Client: A tyrosine in a loop near the target's C-terminus marks the site I am interested in. The target is the biotin carboxyl carrier protein subunit of acetyl-CoA carboxylase from Chloroflexota, possibly just one domain of it.

The target sequence: MPTFDVIIQGKTYHVEIPDPGASAPAPAELPRRPRVPVARPAVPVSGNDGDEVRAPMPGTILSIEAAVGQAVDSGQVLCTLEAMKMKNPIRAIRAGTVATIAVQVGQTVAYGDLLVTLA

The starting design, a 66-residue minibinder: GPWHEIDSPEEHMRAFMRILQYVGEQVERTGDPELRDLYRAMMDAYRRADTPAELMRLVRLRVRRA

Predicted complex (target, then binder):
Amino acid sequence: MPTFDVIIQGKTYHVEIPDPGASAPAPAELPRRPRVPVARPAVPVSGNDGDEVRAPMPGTILSIEAAVGQAVDSGQVLCTLEAMKMKNPIRAIRAGTVATIAVQVGQTVAYGDLLVTLA
Amino acid sequence: GPWHEIDSPEEHMRAFMRILQYVGEQVERTGDPELRDLYRAMMDAYRRADTPAELMRLVRLRVRRA
């Protein structure tokens, strides 16, 4: 497992994160709904980094700035999530074209919920 | 193994979001106060940064394989 150091505001945090891929489901997640594996893209793992933009926190979708078919740059705002009474812009993590938008304005999302996919 | 600084803005943003999502999940599961502090600091930096390059200036990321 890789270990990350996050150095922020003069403090260092050590975080061990399971490698990406099929191996890392969180074990304590209660089965609130069945998780049926759907065919996910068989695209190479290294080529999928940044293809899925997921909620970094629970909240409500305030606005969606991106449209399906739109070319976007790294760092471009795709949607805005309201959490903790603040507007939190959710940004593309690579350049690409918006393939799907999996949410709508007013929708409540949880950690890790899919928001946007890029191609 | 040796530490590697993540110094490409695109790689940095990918790692940042991966870490942020994981930390948020662990805070929700465990309530770990150190991870909660990290989560809040990372969220604050994410809100403040207008670009991936600015985020990289606010938050340094290093990676090591154990």

How do they fit together?

Consultant: Every structure and binding effect I describe is a computed prediction, and none is measured. Your tyrosine, Tyr111, meets the binder's first helix, which also touches target residues including Phe4, Pro56 and Ile93. The second helix reaches the target's Met57 and Arg91, and a binder strand pairs with the target strand from Thr3 to Ile7. Each round compares a substitution with the working design, meaning the best so far.

Client: The first round is G24S. Does it disrupt the binder's association with the target?

Consultant: No, predicted association is essentially unaffected. Gly24, in the first helix, only grazes the target's Tyr111, and serine finds no lasting partner for its hydroxyl. The binder's Ile6 and Val23 lose touch with the target's Phe4 and Val15, at no evident cost. Glycine stays.

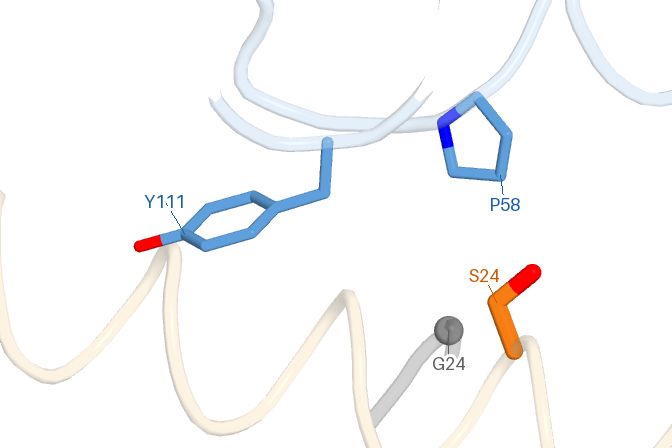
G24S near the target's Pro58 and Tyr111, with the old side chain gray, the new one orange and target residues blue. These views use one predicted model apiece and draw its polar contacts as dashes; the text follows the consensus of the predictions, so the two can differ.

Client: Does the Y39F variant bind less well than the working design?

Consultant: No, it is predicted to bind about as well. The binder's Tyr39, in the second helix, rests against the target's Met57. Without its hydroxyl, the ring meets the target's Met84 instead, apparently an even trade between methionines. The substitution is not kept.

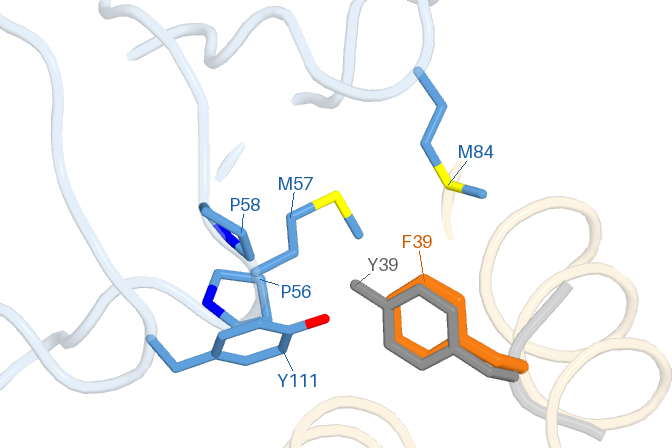
Y39F with the target's Pro56, Met57, Pro58, Met84 and Tyr111.

Client: Briefly, what is the expected effect of M43Y?

Consultant: It is expected to have no real effect. Tyrosine preserves this second-helix position's contact with the target's Met57 and adds a hydrogen bond to its Asn88. A new bond may only repay the cost of taking polar groups out of water. The starting design stands.

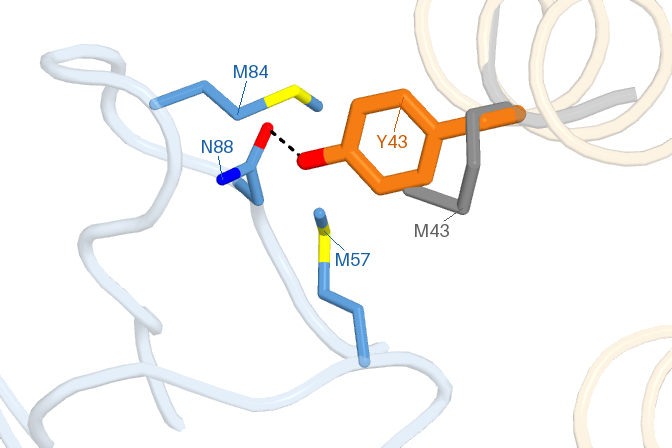
M43Y beside the target's Met57, Met84 and Asn88.

Client: Following Q21M, how does the binder compare with the working design?

Consultant: It is predicted to bind far better. Gln21, in the first helix, hydrogen-bonds to the backbone of the target's Arg54. Methionine gives that up and lies against the target's Arg54, Ala55, Pro56 and Tyr111. Both Met21 and the binder's Glu25 gain backbone hydrogen bonds to Tyr111, while the binder's Tyr39 leaves the target's Met57. I infer that this patch suits a flexible, nonpolar side chain better than an amide. Q21M is carried forward.

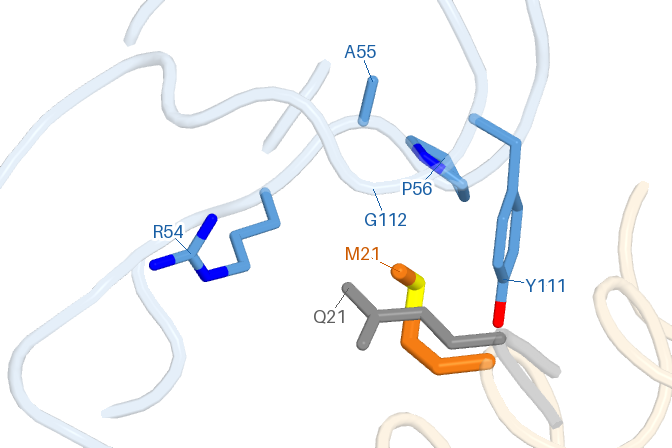
Q21M among the target's Arg54, Ala55, Pro56, Tyr111 and Gly112.

Client: Gain, loss or no change from S8D?

Consultant: A predicted loss. Neither serine nor aspartate at this binder loop position makes sustained contact with the target. The binder's Arg18 even gains a hydrogen bond to the target's Pro18 backbone, so the contacts do not explain the result. Serine stays.

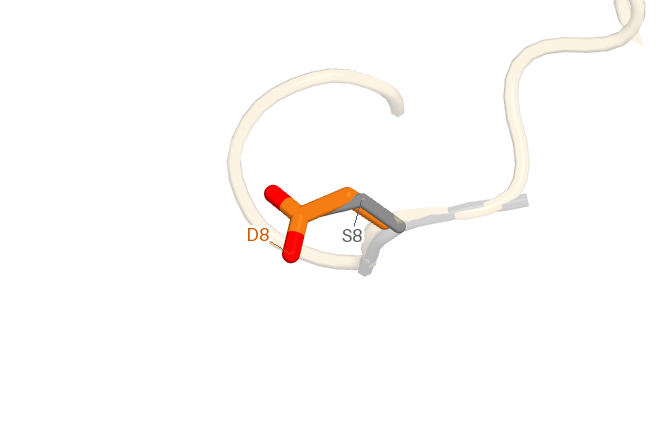
S8D, with no target residue close enough to be drawn.

Client: Which better describes the Y46R variant, a stronger binder or a weaker one?

Consultant: A far weaker one, by prediction. Tyr46, in the second helix, lies against the target's Ile90 and Arg91 and hydrogen-bonds to the Arg91 backbone. Arginine holds on to none of this. The binder shifts, and its Met21 loses the contact with the target's Ala55 and the bond to Tyr111. Losing the ring and its hydroxyl plausibly removes an anchor, so tyrosine stays.

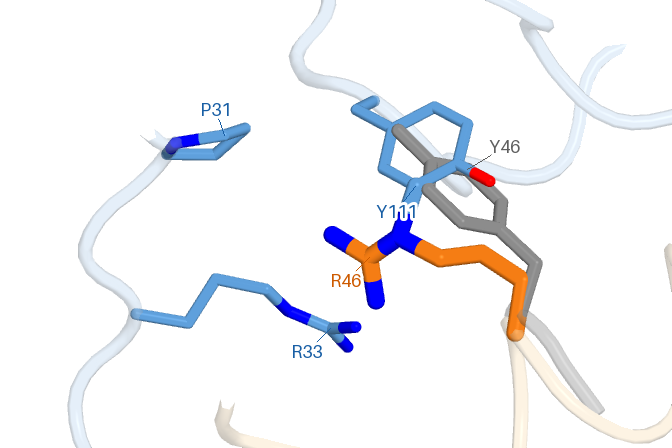
Y46R, with the old binder laid onto the new pose, and the target's Pro31, Arg33 and Tyr111.

Client: Does Y39H disrupt association with the target?

Consultant: No, association is predicted to be strongly promoted. In the working design, the binder's Tyr39 now hydrogen-bonds to the backbone of the target's Pro56, and histidine does the same. Elsewhere, the binder's Arg18 gains a bond to the target's Pro18 backbone, but that also appears with S8D, so it is a poor explanation. A smaller polar ring may fit more comfortably here, though the contacts leave the size of the gain unexplained. Y39H joins Q21M in the working design.

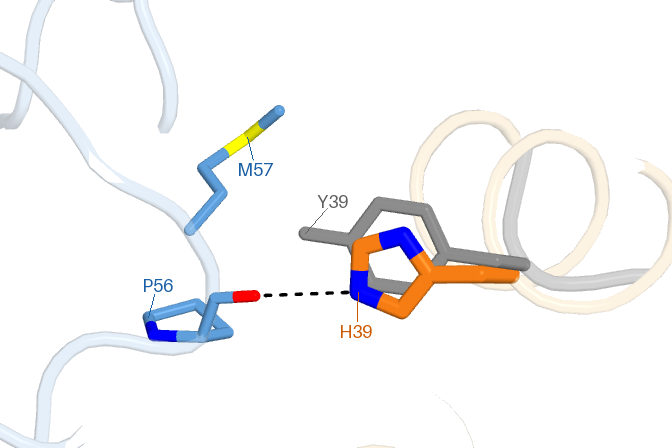
Y39H beside the target's Pro56 and Met57.

Client: Does the V63I variant bind less well than that design?

Consultant: No, about as well in the prediction. Val63, on the binder's strand, touches the target's Phe4, and isoleucine also reaches its Pro2. There seems to be room for the extra carbon but little reward, and valine remains.

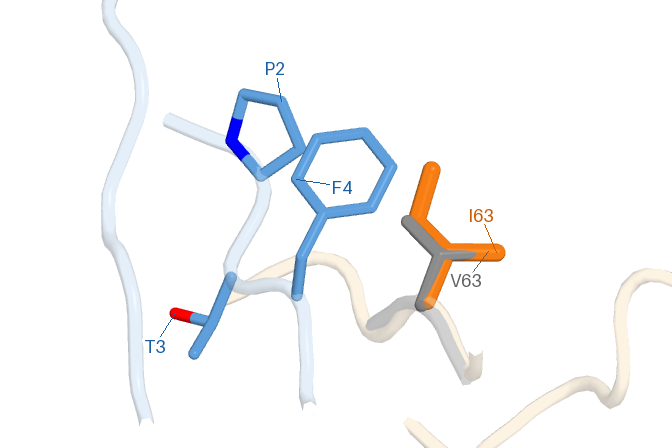
V63I with the target's Pro2, Thr3 and Phe4.

Client: For my report, what is the expected effect of L61Q?

Consultant: It is expected to diminish binding greatly. Leu61, on the same strand, sits against the target's Val6, whereas glutamine meets its Phe4. The binder's Trp3 comes away from the target's Thr3, Phe4 and Asp5, and new contacts elsewhere do not compensate. A polar amide probably suits this hydrophobic strand face poorly. Leucine is retained.

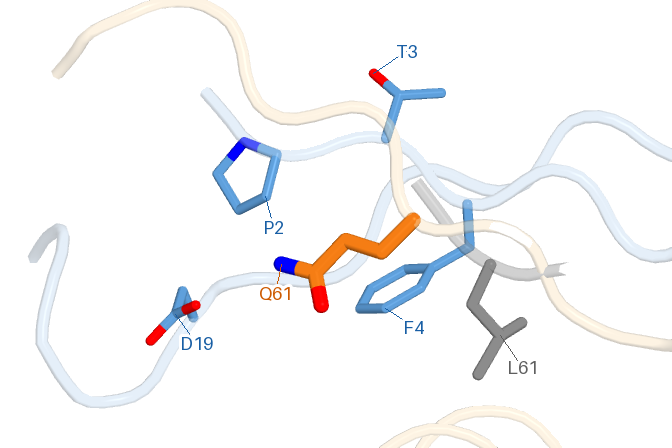
L61Q, with the old binder laid onto the new pose, and the target's Pro2, Thr3, Phe4 and Asp19.

Client: Following L20F, how does binding compare?

Consultant: It is predicted to be far worse. Leu20, in the first helix, rests on the target's Pro56. Phenylalanine meets the target's Pro58 and Tyr111 instead, and the binder moves, taking its Met13, Arg14 and Met17 off the target's Ile93. The rigid ring may be too bulky for the original arrangement. Leucine stays.

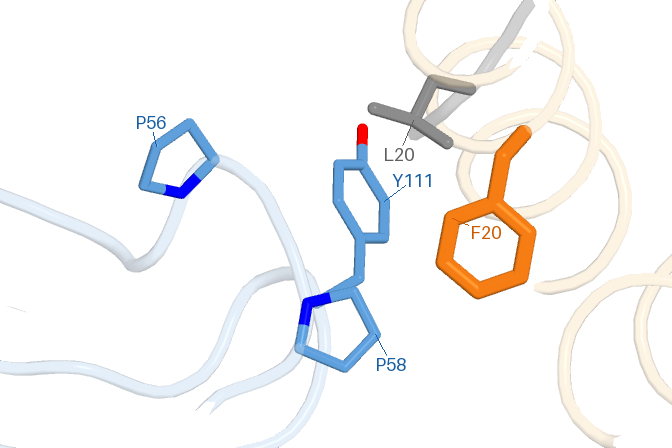
L20F with the target's Pro56, Pro58 and Tyr111.

Client: Gain, loss or no change from M17Y?

Consultant: A loss in predicted binding. Tyrosine keeps this first-helix position's contact with the target's Ile93, reaches its Asn48 and hydrogen-bonds to its Arg54 backbone. Those additions do not account for a decline, although pliable methionine may simply fit with less strain. The substitution is dropped.

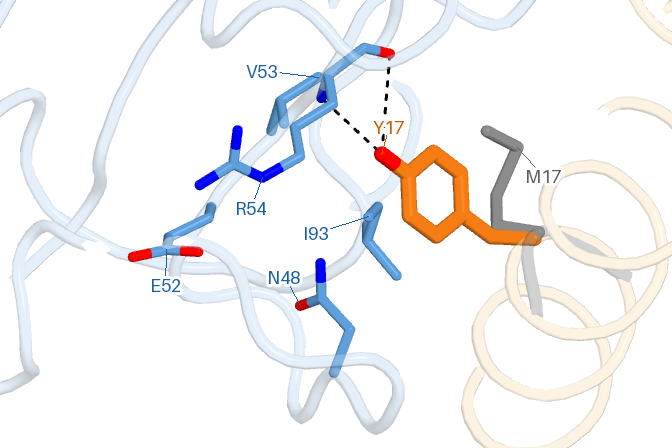
M17Y with the target's Asn48, Glu52, Val53, Arg54 and Ile93.

Client: Is the P52A variant a stronger binder than the working design, or a weaker one?

Consultant: A much weaker one, as modelled. Pro52, in the binder's third helix, sits against the target's Gly75, and alanine loses that contact. Glycine has no side chain, so proline's ring can approach its backbone closely. Proline's rigidity may also help shape this part of the binder, and it stays.

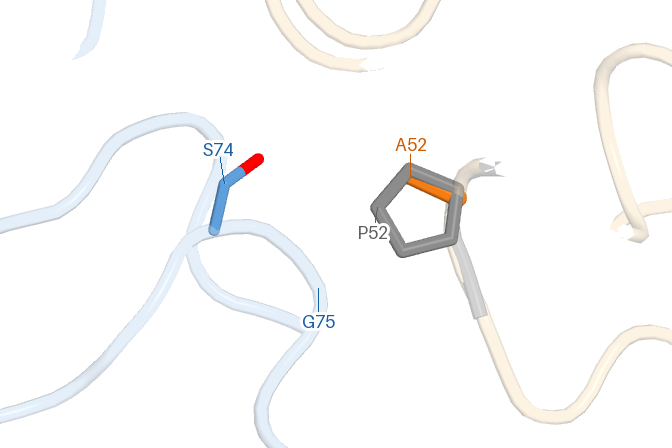
P52A near the target's Ser74 and Gly75.

Client: Does Y46E disrupt the association?

Consultant: Yes, severe disruption is predicted. The binder's Tyr46 contacts with the target's Ile90 and Arg91 vanish, and glutamate ends up by the target's Met57 and Met84. The binder again shifts, its first helix leaving the target's Ile93. Since either charge does badly here, loss of tyrosine's fit is the likelier cause. The working design is unchanged.

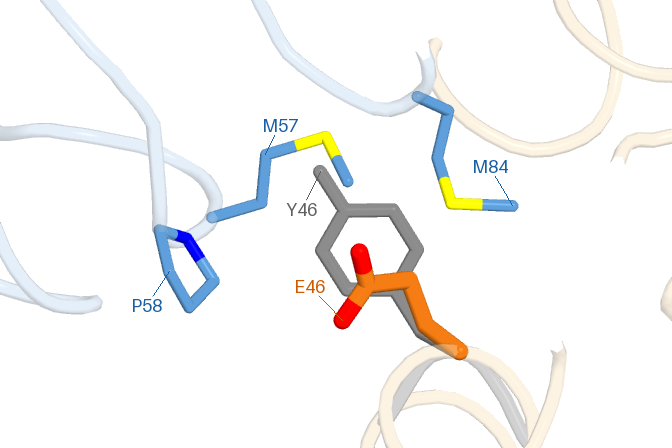
Y46E, with the old binder laid onto the new pose, and the target's Met57, Pro58 and Met84.

Client: Does the R14M variant bind less well?

Consultant: Yes, it is predicted to bind far less well. Both side chains touch the target's Ile93 from the first helix, so the contacts offer no explanation. Arginine's charge might matter near the target's Asp49, which it touches in the starting design, but that is conjecture. Arginine is kept.

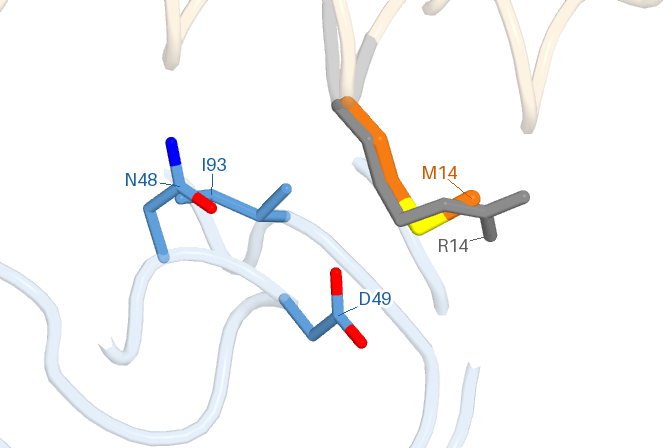
R14M with the target's Asn48, Asp49 and Ile93.

Client: In short, what effect should I expect from R62K?

Consultant: Expect essentially none. The binder's Arg62 forms a salt bridge with the target's Asp5, which lysine loses. The bond between their backbones survives, as does contact with the target's Ile7, suggesting that the strand pairing can do without the bridge. Lysine is not adopted.

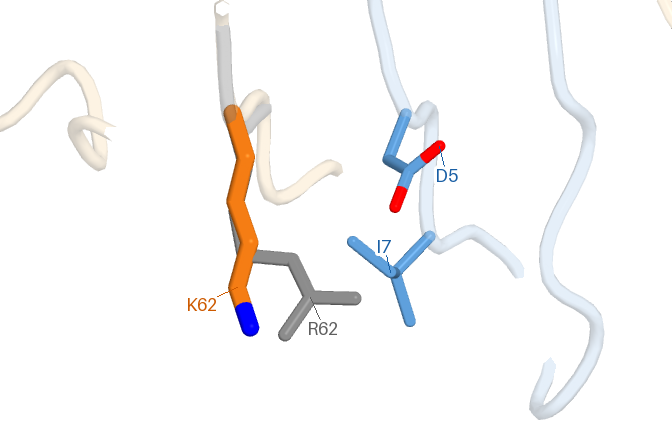
R62K opposite the target's Asp5 and Ile7.

Client: Following R65L, how does the binder compare?

Consultant: It is predicted to bind comparably. Arg65, in the binder's tail, touches the target's Pro2 and forms a salt bridge with its Asp19. Leucine keeps only the Pro2 contact, and the binder's Arg18 loses its bond to the target's Pro18. Water may compete well for these polar partners, leaving them little net value. Arginine remains.

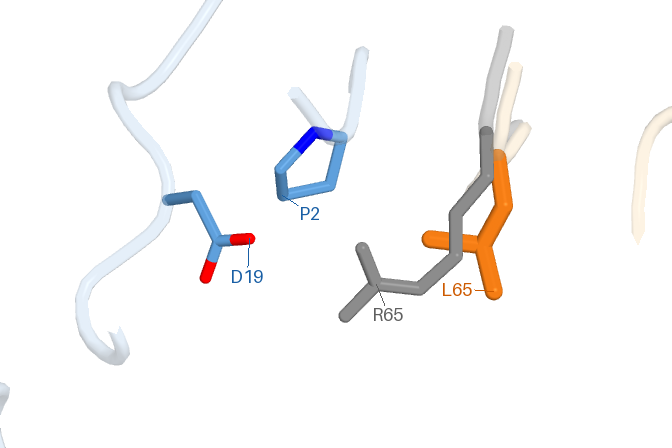
R65L with the target's Pro2 and Asp19.

Client: Gain, loss or no change from D44A?

Consultant: No appreciable change is predicted. Asp44, in the second helix, merely brushes the target's Gln9, and alanine has no persistent contact. There seems little to lose here, and the substitution is not kept.

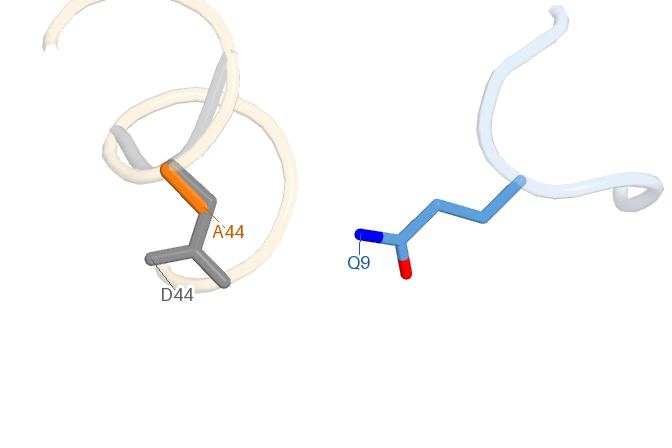
D44A near the target's Gln9.

Client: Which describes the R64N variant, stronger or weaker?

Consultant: Neither, as its predicted binding is about equivalent. This binder strand position bonds to the target's Thr3 backbone to backbone, which asparagine does too. The binder's Arg18 and Arg65 lose their polar links to the target's Pro18 and Asp19, again without evident cost. Arginine stays.

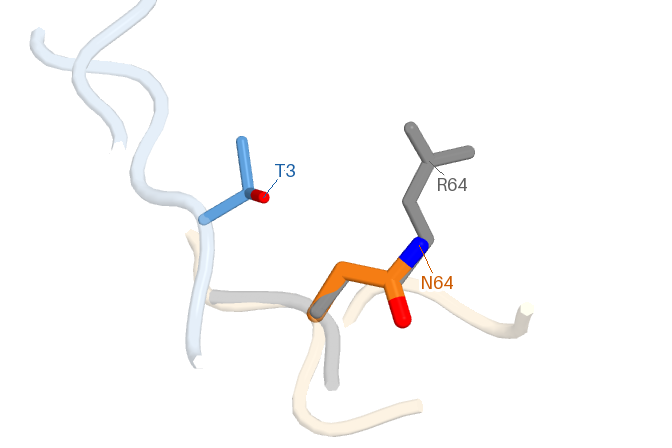
R64N opposite the target's Thr3.

Client: Does V59M disrupt association with the target?

Consultant: Yes, it is predicted to disrupt it greatly. Val59, just before the binder's strand, touches the target's Ile8, and so does methionine. Farther away, the binder's Glu25 and Arg18 lose their bonds to the target's Tyr111 and Pro18, and its Tyr46 no longer rests against the target's Arg91. The longer side chain may push the surrounding structure out of place. Valine is retained.

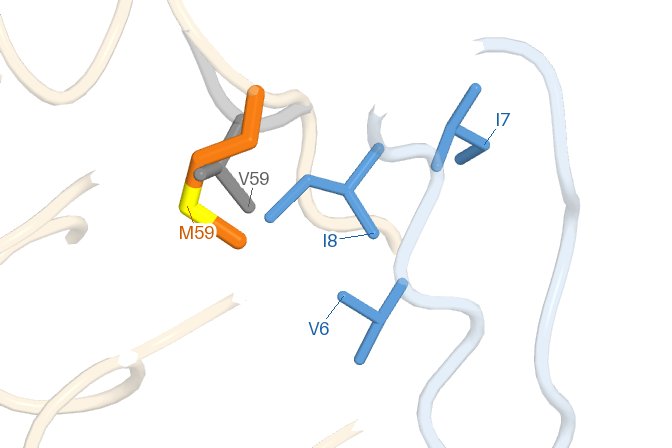
V59M with the target's Val6, Ile7 and Ile8.

Client: Which design comes out best overall?

Consultant: The one carrying Q21M and Y39H. It is predicted to bind far better than the starting design, and its interface is modelled with confidence.

Its sequence: GPWHEIDSPEEHMRAFMRILMYVGEQVERTGDPELRDLHRAMMDAYRRADTPAELMRLVRLRVRRA

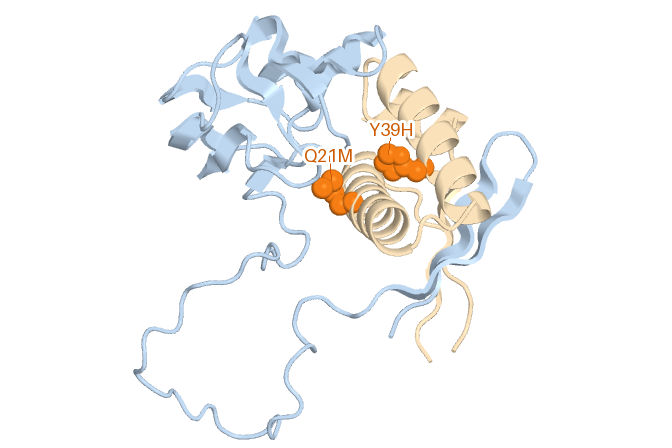
The final complex, with the target pale blue, the binder pale orange and the side chains from Q21M and Y39H as orange spheres.

Client: So what does this target want from a binder?

Consultant: The predictions favor a flexible, nonpolar methionine at binder position 21, against the target's Arg54 to Pro56 and Tyr111, and a histidine at 39, bonded to the target's Pro56 backbone. They favor keeping the binder's aromatic Tyr46 on the target's Ile90 and Arg91, its Pro52 on Gly75, and its Arg14 and Met17 by Ile93. Aliphatic side chains of modest size suit binder positions 20, 59 and 61, facing the target's Pro56, Ile8 and Val6 respectively. The binder's strand pairs through its backbone and tolerates the substitutions tried from 62 to 64, while the salt bridges to the target's Asp5 and Asp19 each look dispensable.

On the binder, the predictions argue against a charge at 46, a polar side chain at 61, aspartate at 8, methionine at 14, alanine at 52, and extra bulk at 17, 20 or 59, even where it adds contacts.